# Nanobody changes against a CGCGG family rSAM-modified RiPP protein: what each one did at the interface

The target is a CGCGG family rSAM-modified RiPP protein from Halobacteria, possibly one domain of it.

Target sequence: MTTDSRPADHDRETPDSATDRVHDTSWSANLEHPRHAADRDLVVSEAVAAVEHTTAGHHVNLVTHGDHGHPETYLYDALAERFDGVAYEYVEQCGCGGHVTRVYVE

Starting nanobody, numbered straight along the chain: EVQLVESGGGLVQPGGSLRLSCAASGSIDRFGDMAWYRQAPGKGRELVAGIQFAGFPDYADSVKGRFTISRDNAKNTLYLQMNSLRPEDTAVYYCAFGDGGSLEDDAFDYWGQGTLVTVSS

Predicted starting complex, target first:
Amino acid sequence: MTTDSRPADHDRETPDSATDRVHDTSWSANLEHPRHAADRDLVVSEAVAAVEHTTAGHHVNLVTHGDHGHPETYLYDALAERFDGVAYEYVEQCGCGGHVTRVYVE
Amino acid sequence: EVQLVESGGGLVQPGGSLRLSCAASGSIDRFGDMAWYRQAPGKGRELVAGIQFAGFPDYADSVKGRFTISRDNAKNTLYLQMNSLRPEDTAVYYCAFGDGGSLEDDAFDYWGQGTLVTVSS
């Protein structure tokens, strides 16, 4: 790989996942699709991708499917393992039924 | 496929009020992000107000305190209450729907045809 200037493929919407696109602003990742209800490992992997694709100085709200319970039971260890020293907080359970965790990217 | 139908535009005097509605229909899997954008003649399209899928509203600075966005999730209908209207609010107002996680215009996949708001001077 050359070192410098190839654009990331983040402007492609295949297969329309917002977690694969780089976000230059604070944003919310919808992890409540039916595919997320069926697959907790997918919630974790897309949560990690969402954090990875959030630029420094911004936050991402990870809105995880309520069927998997409170994200502290399965998600927060994965975030701490993958991202050294990342700041996050549980915000609320939204009216949509999902659990909202805000991750601050430095 | 999502279809968006705006209504509620019209002619109003400065200081007046209007309420815009946007009904979303079609293949809606989850609550999406919805927003109102506006475009005056010869200008770019700008965000007026939006609500993300989890219920987080945001407003352009120029409309804060005058406009109120709300959403009826059971009907997938977005509303914009516009009070204290000014001539500079004159524009075509567009409803937008998407699953992109933000209220920036490239996060929206579906757009309505627009409803004209004219604030007479």

The structures here are computed models, and every effect on binding comes from a computed interface score, not from an experiment.

## The phenylalanines of CDR2 and CDR1

The first mutant carried F53L, in CDR2. Our model suggested that this change hindered recognition of the target. In the starting design, F53 sat against the target's S28, A29, N30 and V63. With L53, the model couldn't settle on a reliable placement, so there are no new contacts to read. Leucine is still greasy but smaller and has no aromatic ring, which probably left that patch less well covered. The starting design remained the best design so far.

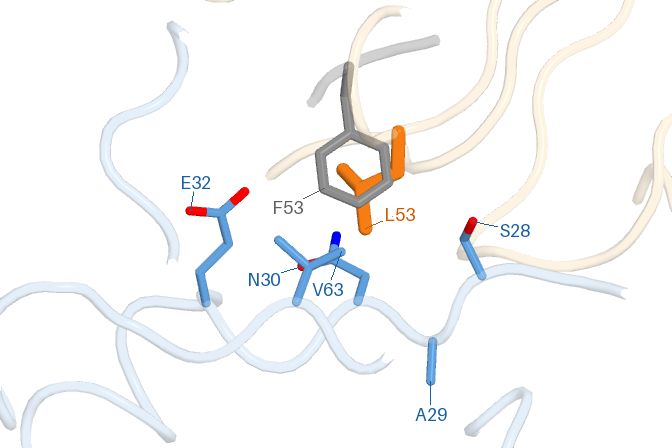
Close-up of F53L, with the old side chain in gray, the new one in orange and the target's S28, A29, N30, E32 and V63 in blue. Here and below, any dashes link polar atoms that lie close in one sampled model; some don't hold up in repeat predictions, and the text doesn't count them.

The next mutant had F31Y, in CDR1. Once this change was in the sequence, affinity was predicted to be about the same. F31 had rested on the target's C96. In the new model the binder shifted a little, and Y31 made only a light contact with the target's N30. Tyrosine keeps the ring and adds a hydroxyl, so a small effect is plausible. The change wasn't kept.

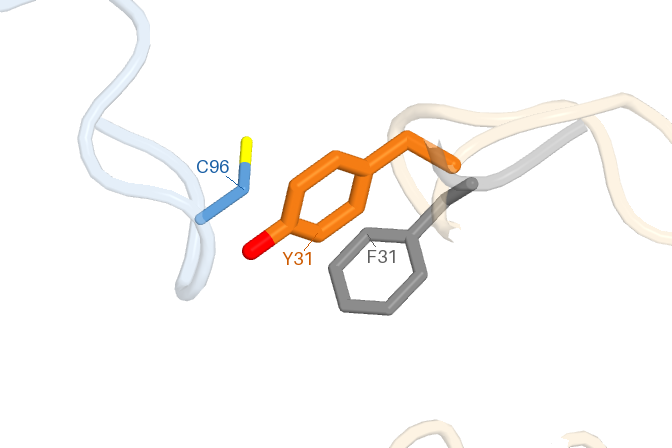
Close-up of F31Y, with the target's C96 drawn.

## CDR2 and CDR3 together

This mutant combined Q52D in CDR2 with A107W in CDR3. Adding the pair to the binder was predicted to make binding tighter, and both changes were carried forward. D52 kept the hydrogen bond to the target's S28 that Q52 had made. Position 107 changed much more: A107 had only grazed the target's R21, while W107 lay against A18, R21 and H23. The pose also shifted, the binder's F56 now reached the target's V100, and the binder's D106 formed a salt bridge with R21. The larger aromatic surface at 107 probably helped, but the two changes were never separated, so neither gets the credit alone.

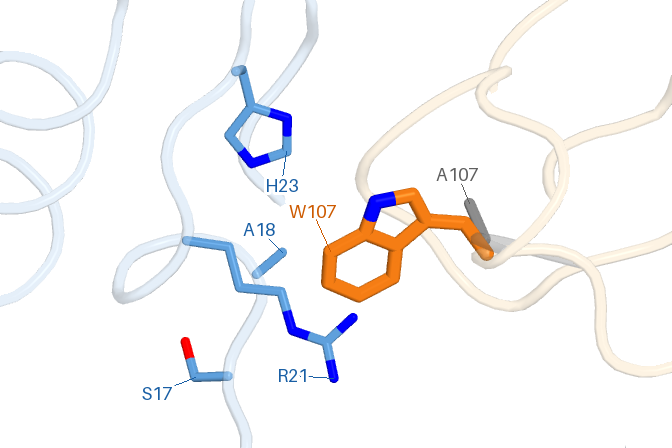
Close-up of A107W, with the old binder laid onto the new pose and the target's S17, A18, R21 and H23 drawn.

On top of that came a mutant with G101I and W107Y, both in CDR3. It was predicted to be affinity-lowering. G101 had lightly touched the target's W27 and S28; I101 lightly touched P15 instead. W107 had covered A18, R21 and H23; Y107 sat on A8. With the pose moved this far, the likely problem is that CDR3 lost its earlier footing, though the model can't say whether the bulk added at 101 or the smaller ring at 107 was to blame. Both changes were dropped.

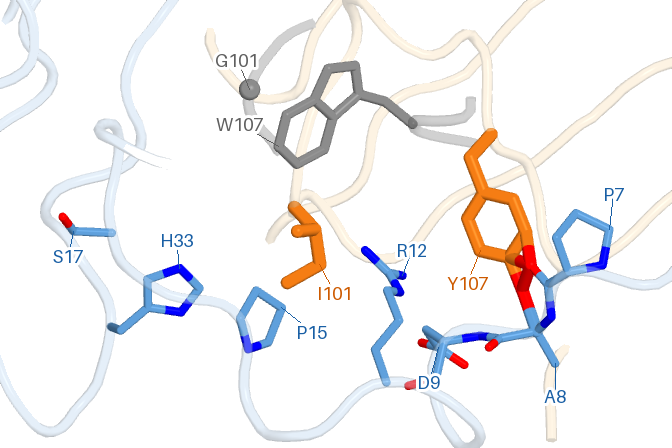
Close-up of W107Y and G101I, with the target's P7, A8, D9, R12, P15, S17 and H33 drawn.

Next, F56Y in CDR2 was paired with D99E in CDR3. Our model suggested that this combination badly hindered recognition of the target. Beforehand, F56 sat against the target's N61 and V100, and D99 lightly touched N30 and H33. Afterwards there was no dependable placement for either side chain. Tyrosine's hydroxyl may be unwelcome where F56 meets the greasy V100, but D99E came along with it, so this mutant doesn't settle the cause. The best design so far stayed as it was.

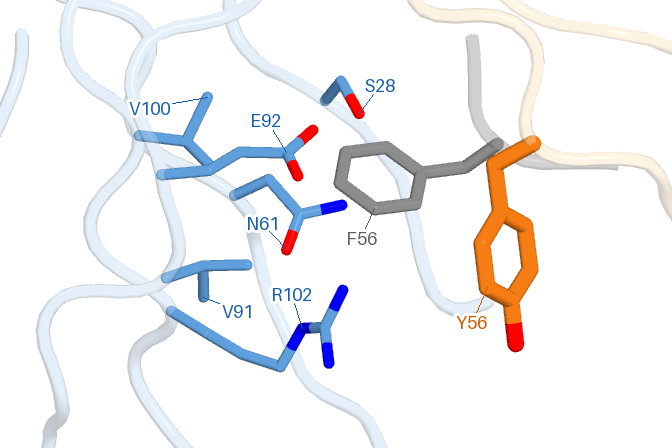
Close-up of F56Y, with the variant laid onto the earlier design's pose and the target's S28, N61, V91, E92, V100 and R102 drawn.

## F31, S102 and F56

F31I went back to the CDR1 position. Once it was in the sequence, affinity was predicted to be lower. F31 had been resting on the target's G95 and C96, and I31 held no steady contact with the target at all. Isoleucine is just as water-shy as phenylalanine but lacks the flat ring. Since F31Y kept the ring and cost little, the ring looks like the part that matters here. F31 stayed.

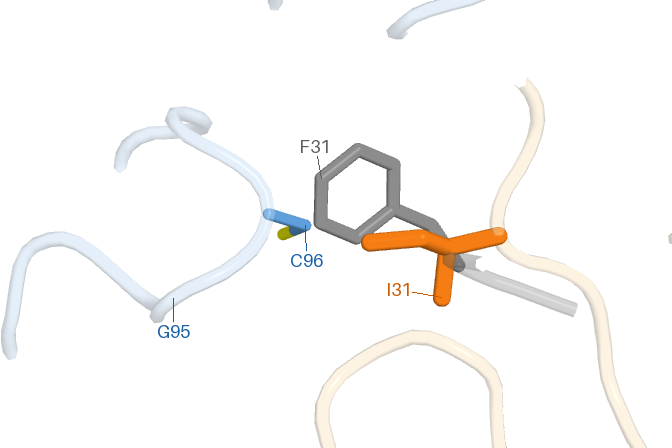
Close-up of F31I, with the target's G95 and C96 drawn.

S102T, in CDR3, added one methyl group. It was predicted to make binding no different. S102 had only brushed the target's H23, while T102 made fuller contact with it, in a slightly shifted pose. The extra contact apparently bought nothing overall, and the model doesn't show what offset it. S102 stayed in the best design so far.

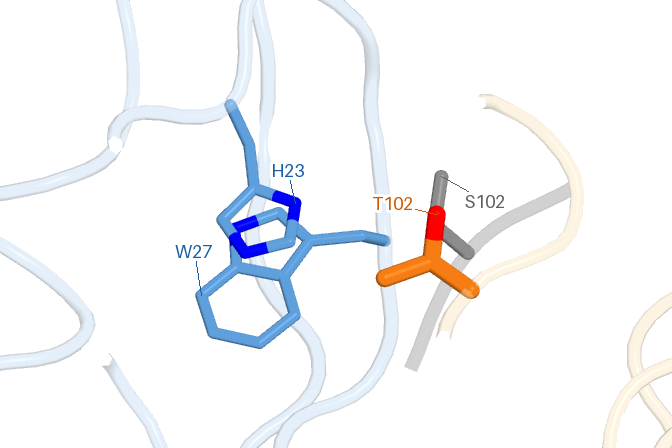
Close-up of S102T, with the target's H23 and W27 drawn.

F56I changed the CDR2 phenylalanine on its own. This mutant was predicted to be affinity-lowering. F56 had touched the target's N61 and V100; I56 kept N61 but lost V100, and the pose moved. Isoleucine is greasy enough for a valine neighbor, so the shortfall is more likely one of reach and ring surface than of polarity. F56 was retained.

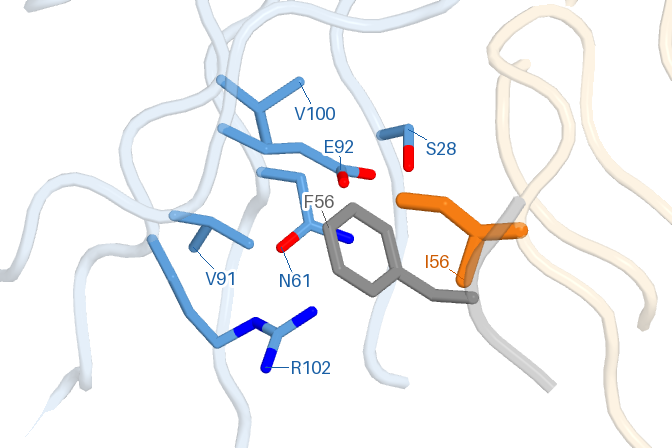
Close-up of F56I, with the target's S28, N61, V91, E92, V100 and R102 drawn.

## The acidic stretch of CDR3 and its neighbor D99

E104Y replaced an acid with a large aromatic. Our model suggested that it hindered recognition of the target. E104 had rested on the target's T25, whereas Y104 only skimmed R21. At the same time, the binder's W107 lost its contacts with A18 and R21 as the pose shifted. A plausible reading is that the bulky ring didn't fit alongside W107. The change was not carried forward.

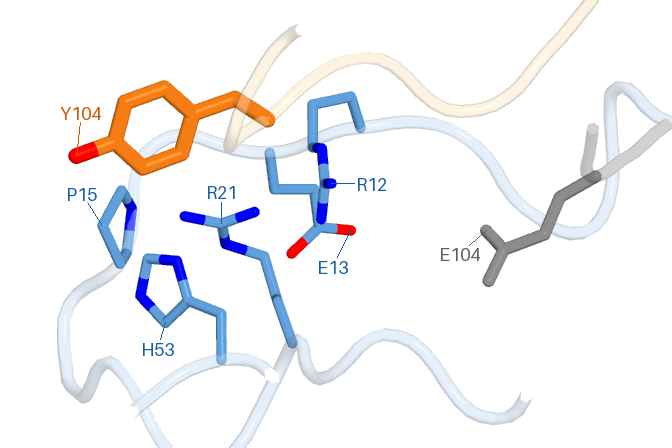
Close-up of E104Y, with the old binder laid onto the new pose and the target's R12, E13, P15, R21 and H53 drawn.

D99M swapped an acid for a long, greasy side chain. Once it was in the sequence, affinity was predicted to be about the same. D99 had made only slight contact with the target's N30 and H33, and M99 made none that lasted. Elsewhere, F56 picked up the target's V91. With so little contact at 99 to begin with, there was probably little to lose. D99 stayed.

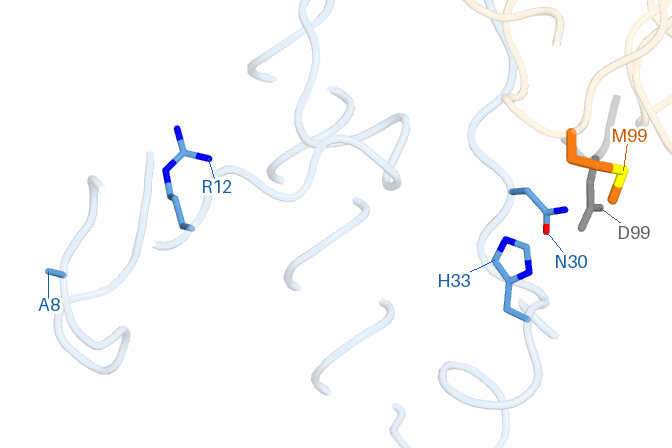
Close-up of D99M, with the target's A8, R12, N30 and H33 drawn.

D99N kept nearly the same size and removed the charge. Adding it to the binder was predicted to make binding no different. The light touches on the target's N30 and H33 disappeared again, and the pose shifted somewhat. Together with D99M, this suggests that the negative charge at 99 wasn't doing much for binding. The best design so far was unchanged.

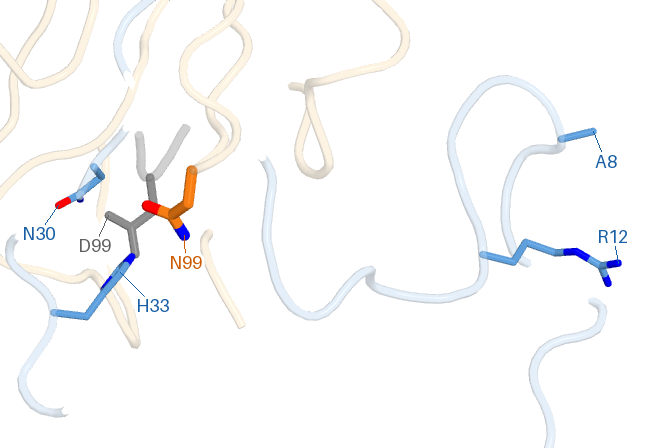
Close-up of D99N, with the target's A8, R12, N30 and H33 drawn.

The next mutant joined F31Y in CDR1 to D99L in CDR3. It was predicted to be affinity-preserving. Y31 held on to the target's C96 but no longer touched G95, and L99 had no steady contact. That fits what came before: a ring was still present at 31, and 99 again tolerated losing its acid. Neither change was adopted.

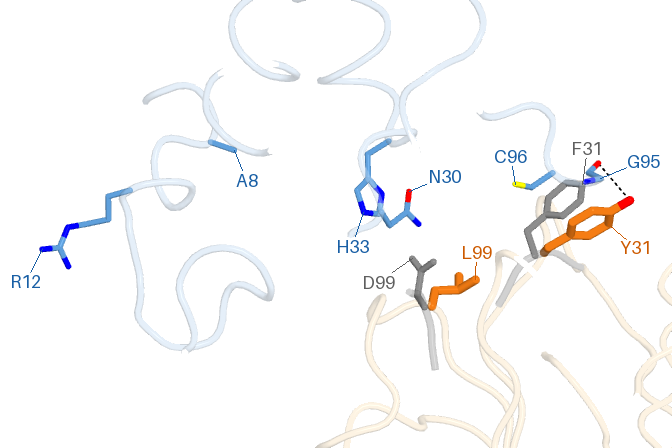
Close-up of F31Y and D99L, with the target's A8, R12, N30, H33, G95 and C96 drawn.

E104S returned to the acid at 104, this time with a small polar replacement. Our model suggested that it did not noticeably affect recognition of the target. The contact with the target's T25 thinned to a light touch, and the pose shifted. Losing the charge therefore seems tolerable, which makes bulk the likelier trouble with E104Y. E104 remained in place.

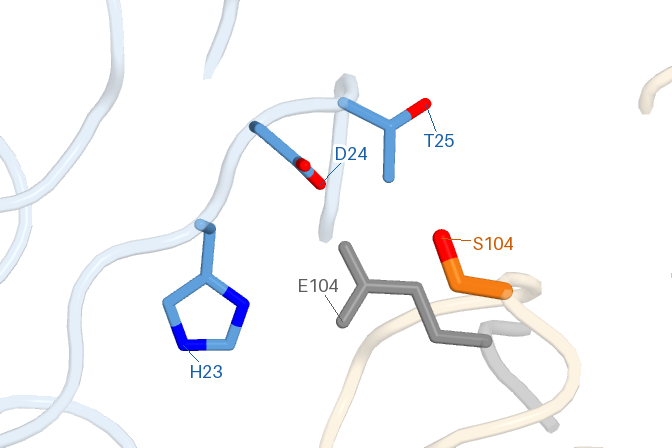
Close-up of E104S, with the target's H23, D24 and T25 drawn.

D105E lengthened the neighboring acid by one carbon. Once it was in the sequence, affinity was predicted to be higher, and the change was carried forward. Neither D105 nor E105 had a steady contact with the target. The pose did shift, so the effect may be indirect, but the contacts don't explain it.

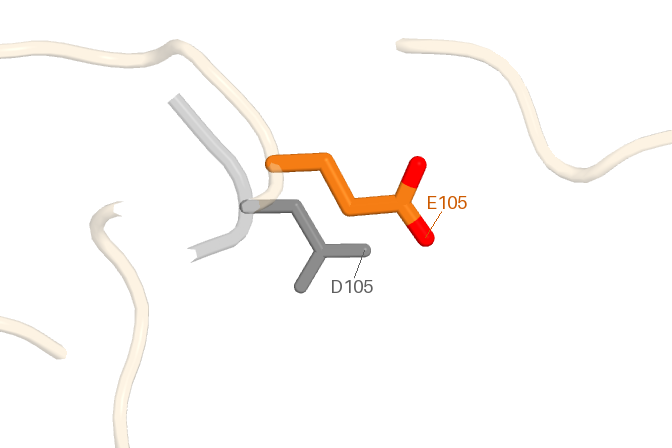
Close-up of D105E, where no target residue is close enough to be drawn.

## CDR2 revisited: 56, 53 and 52

F56N put a small polar side chain where the phenylalanine had been. It was predicted to make binding much weaker. By this point F56 was touching the target's N61, V91 and V100, and with N56 the model found no trustworthy placement. Asparagine offers neither the ring nor the greasy surface that two valines would favor, which probably accounts for much of the loss. F56 stayed.

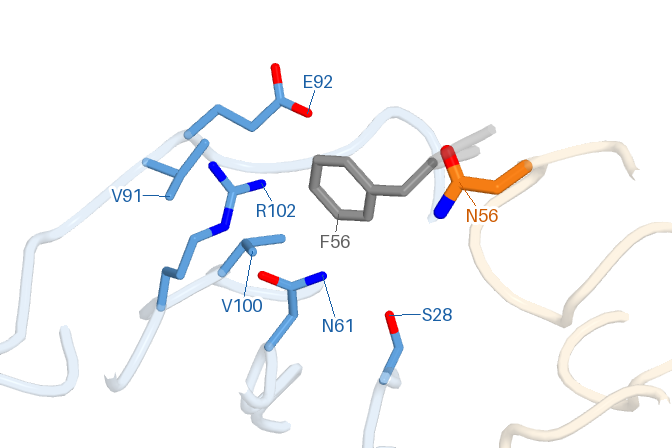
Close-up of F56N, with the target's S28, N61, V91, E92, V100 and R102 drawn.

F53L was then tried again, now on the improved design. It was predicted to be strongly affinity-lowering, a bigger drop than the same change had shown on the starting design. F53 had again been covering the target's S28, A29, N30 and V63, and L53 again had no reliable placement. The same inference holds: leucine probably can't replace the ring's coverage. F53 was kept.

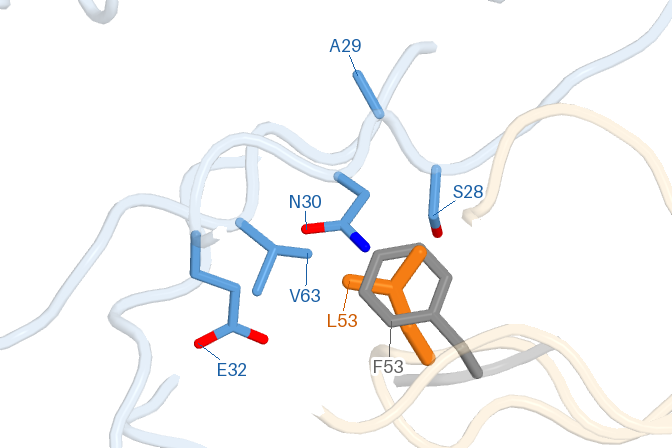
Close-up of F53L in the later design, with the target's S28, A29, N30, E32 and V63 drawn.

D52E kept the charge and added length. Our model suggested that it hindered recognition of the target. E52 still made the hydrogen bond to the target's S28, and the binder's D29 even gained one to the target's H33. However, F56 lost its contact with N61. The longer acid may have disturbed how CDR2 sits, so keeping the hydrogen bond wasn't enough. D52 stayed in the best design so far.

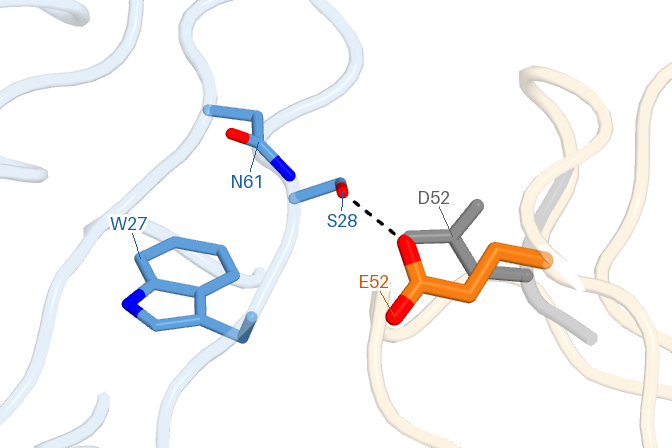
Close-up of D52E, with the target's W27, S28 and N61 drawn.

## CDR3 at 104 and 100

E104D shortened the acid by one carbon. Once it was in the sequence, affinity was predicted to be higher, and the change was kept. This one is puzzling. E104 had hydrogen bonds to the backbone of the target's D24 and to T25, and it also sat near D24's like charge. D104 showed no steady contact. Easing that repulsion is a tempting explanation, but E104S removed the charge without a gain, so the contacts leave the improvement unexplained.

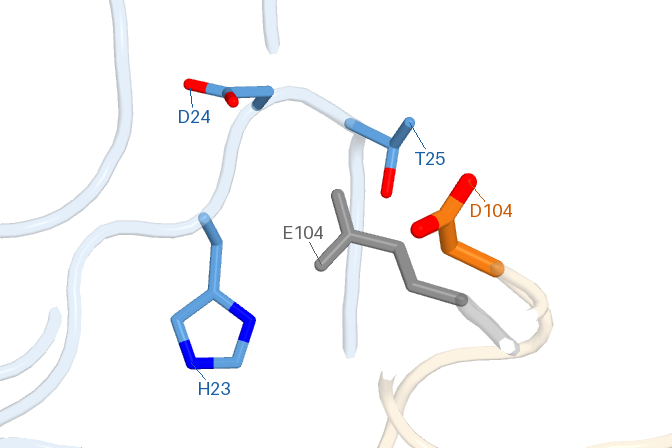
Close-up of E104D, with the target's H23, D24 and T25 drawn.

G100S gave a CDR3 glycine a small polar side chain. Adding it to the binder was predicted to make binding tighter, and it became part of the best design so far. G100 had lightly touched the target's A18, H23, W27 and S28; S100 kept all of these except H23. Such a small difference doesn't explain the gain. At most, it shows that serine's modest size was accommodated.

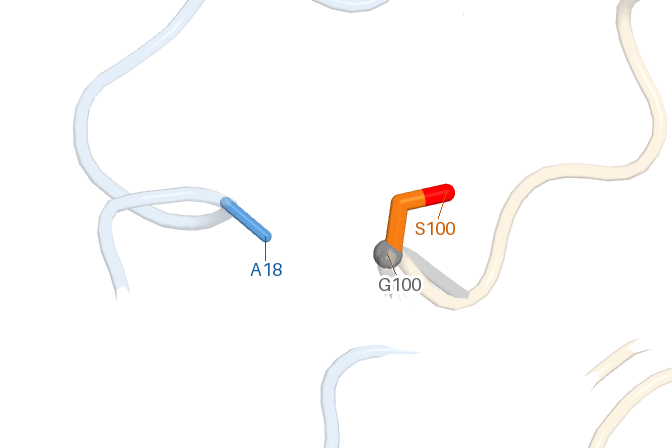
Close-up of G100S, with the target's A18 drawn.

## The design that came out on top

The overall best was this G100S mutant, which also carried Q52D, E104D, D105E and A107W. It was predicted to bind far better than the starting nanobody.

Best design: EVQLVESGGGLVQPGGSLRLSCAASGSIDRFGDMAWYRQAPGKGRELVAGIDFAGFPDYADSVKGRFTISRDNAKNTLYLQMNSLRPEDTAVYYCAFGDSGSLDEDWFDYWGQGTLVTVSS

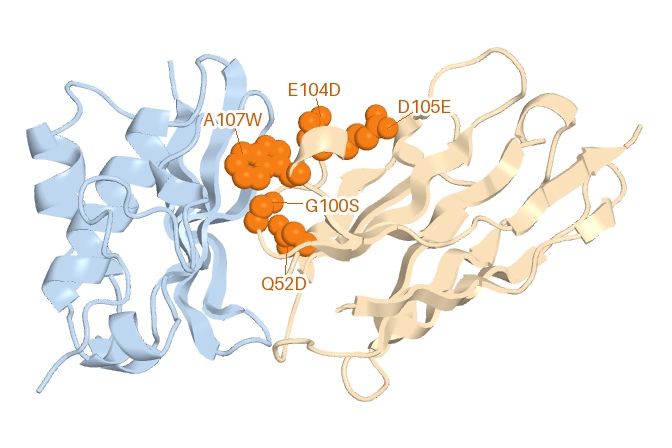
The whole final complex, with the target in pale blue, the binder in pale orange and the side chains that differ from the start as orange spheres.

## What this target wants from a binder

The predictions favor aromatic anchors in CDR2. Phenylalanine at 53 covers the target's S28, A29, N30 and V63, and leucine failed there twice. Phenylalanine at 56 serves N61, V91, E92 and V100; isoleucine was worse and asparagine far worse. Tyrosine at 56 was only tested alongside D99E, so its own effect remains open.

At 31, near C96, a ring seems to be what counts: tyrosine was tolerated and isoleucine was not. At 52, the predictions favor a short acid bonded to S28 over a longer one. Whether aspartate beats the original glutamine is less certain, because it arrived together with A107W.

In CDR3, tryptophan at 107 is the promising contact with A18, R21 and H23, with the same caveat about shared credit. Glycine at 101 forms a backbone-to-backbone hydrogen bond with S28 in the final model. Isoleucine there is a doubtful choice, although it was only tried with W107Y. At 104, a short acid was favored, serine was neutral and bulky tyrosine was best avoided. Glutamate at 105 and serine at 100 also helped, for reasons the contacts don't reveal.

Position 99 has room for experiment: methionine and asparagine were neutral, as was leucine alongside F31Y. Glutamate there was only seen in the poor pairing with F56Y. Overall, the predictions favor keeping the aromatic anchors intact and making small adjustments around them in CDR3.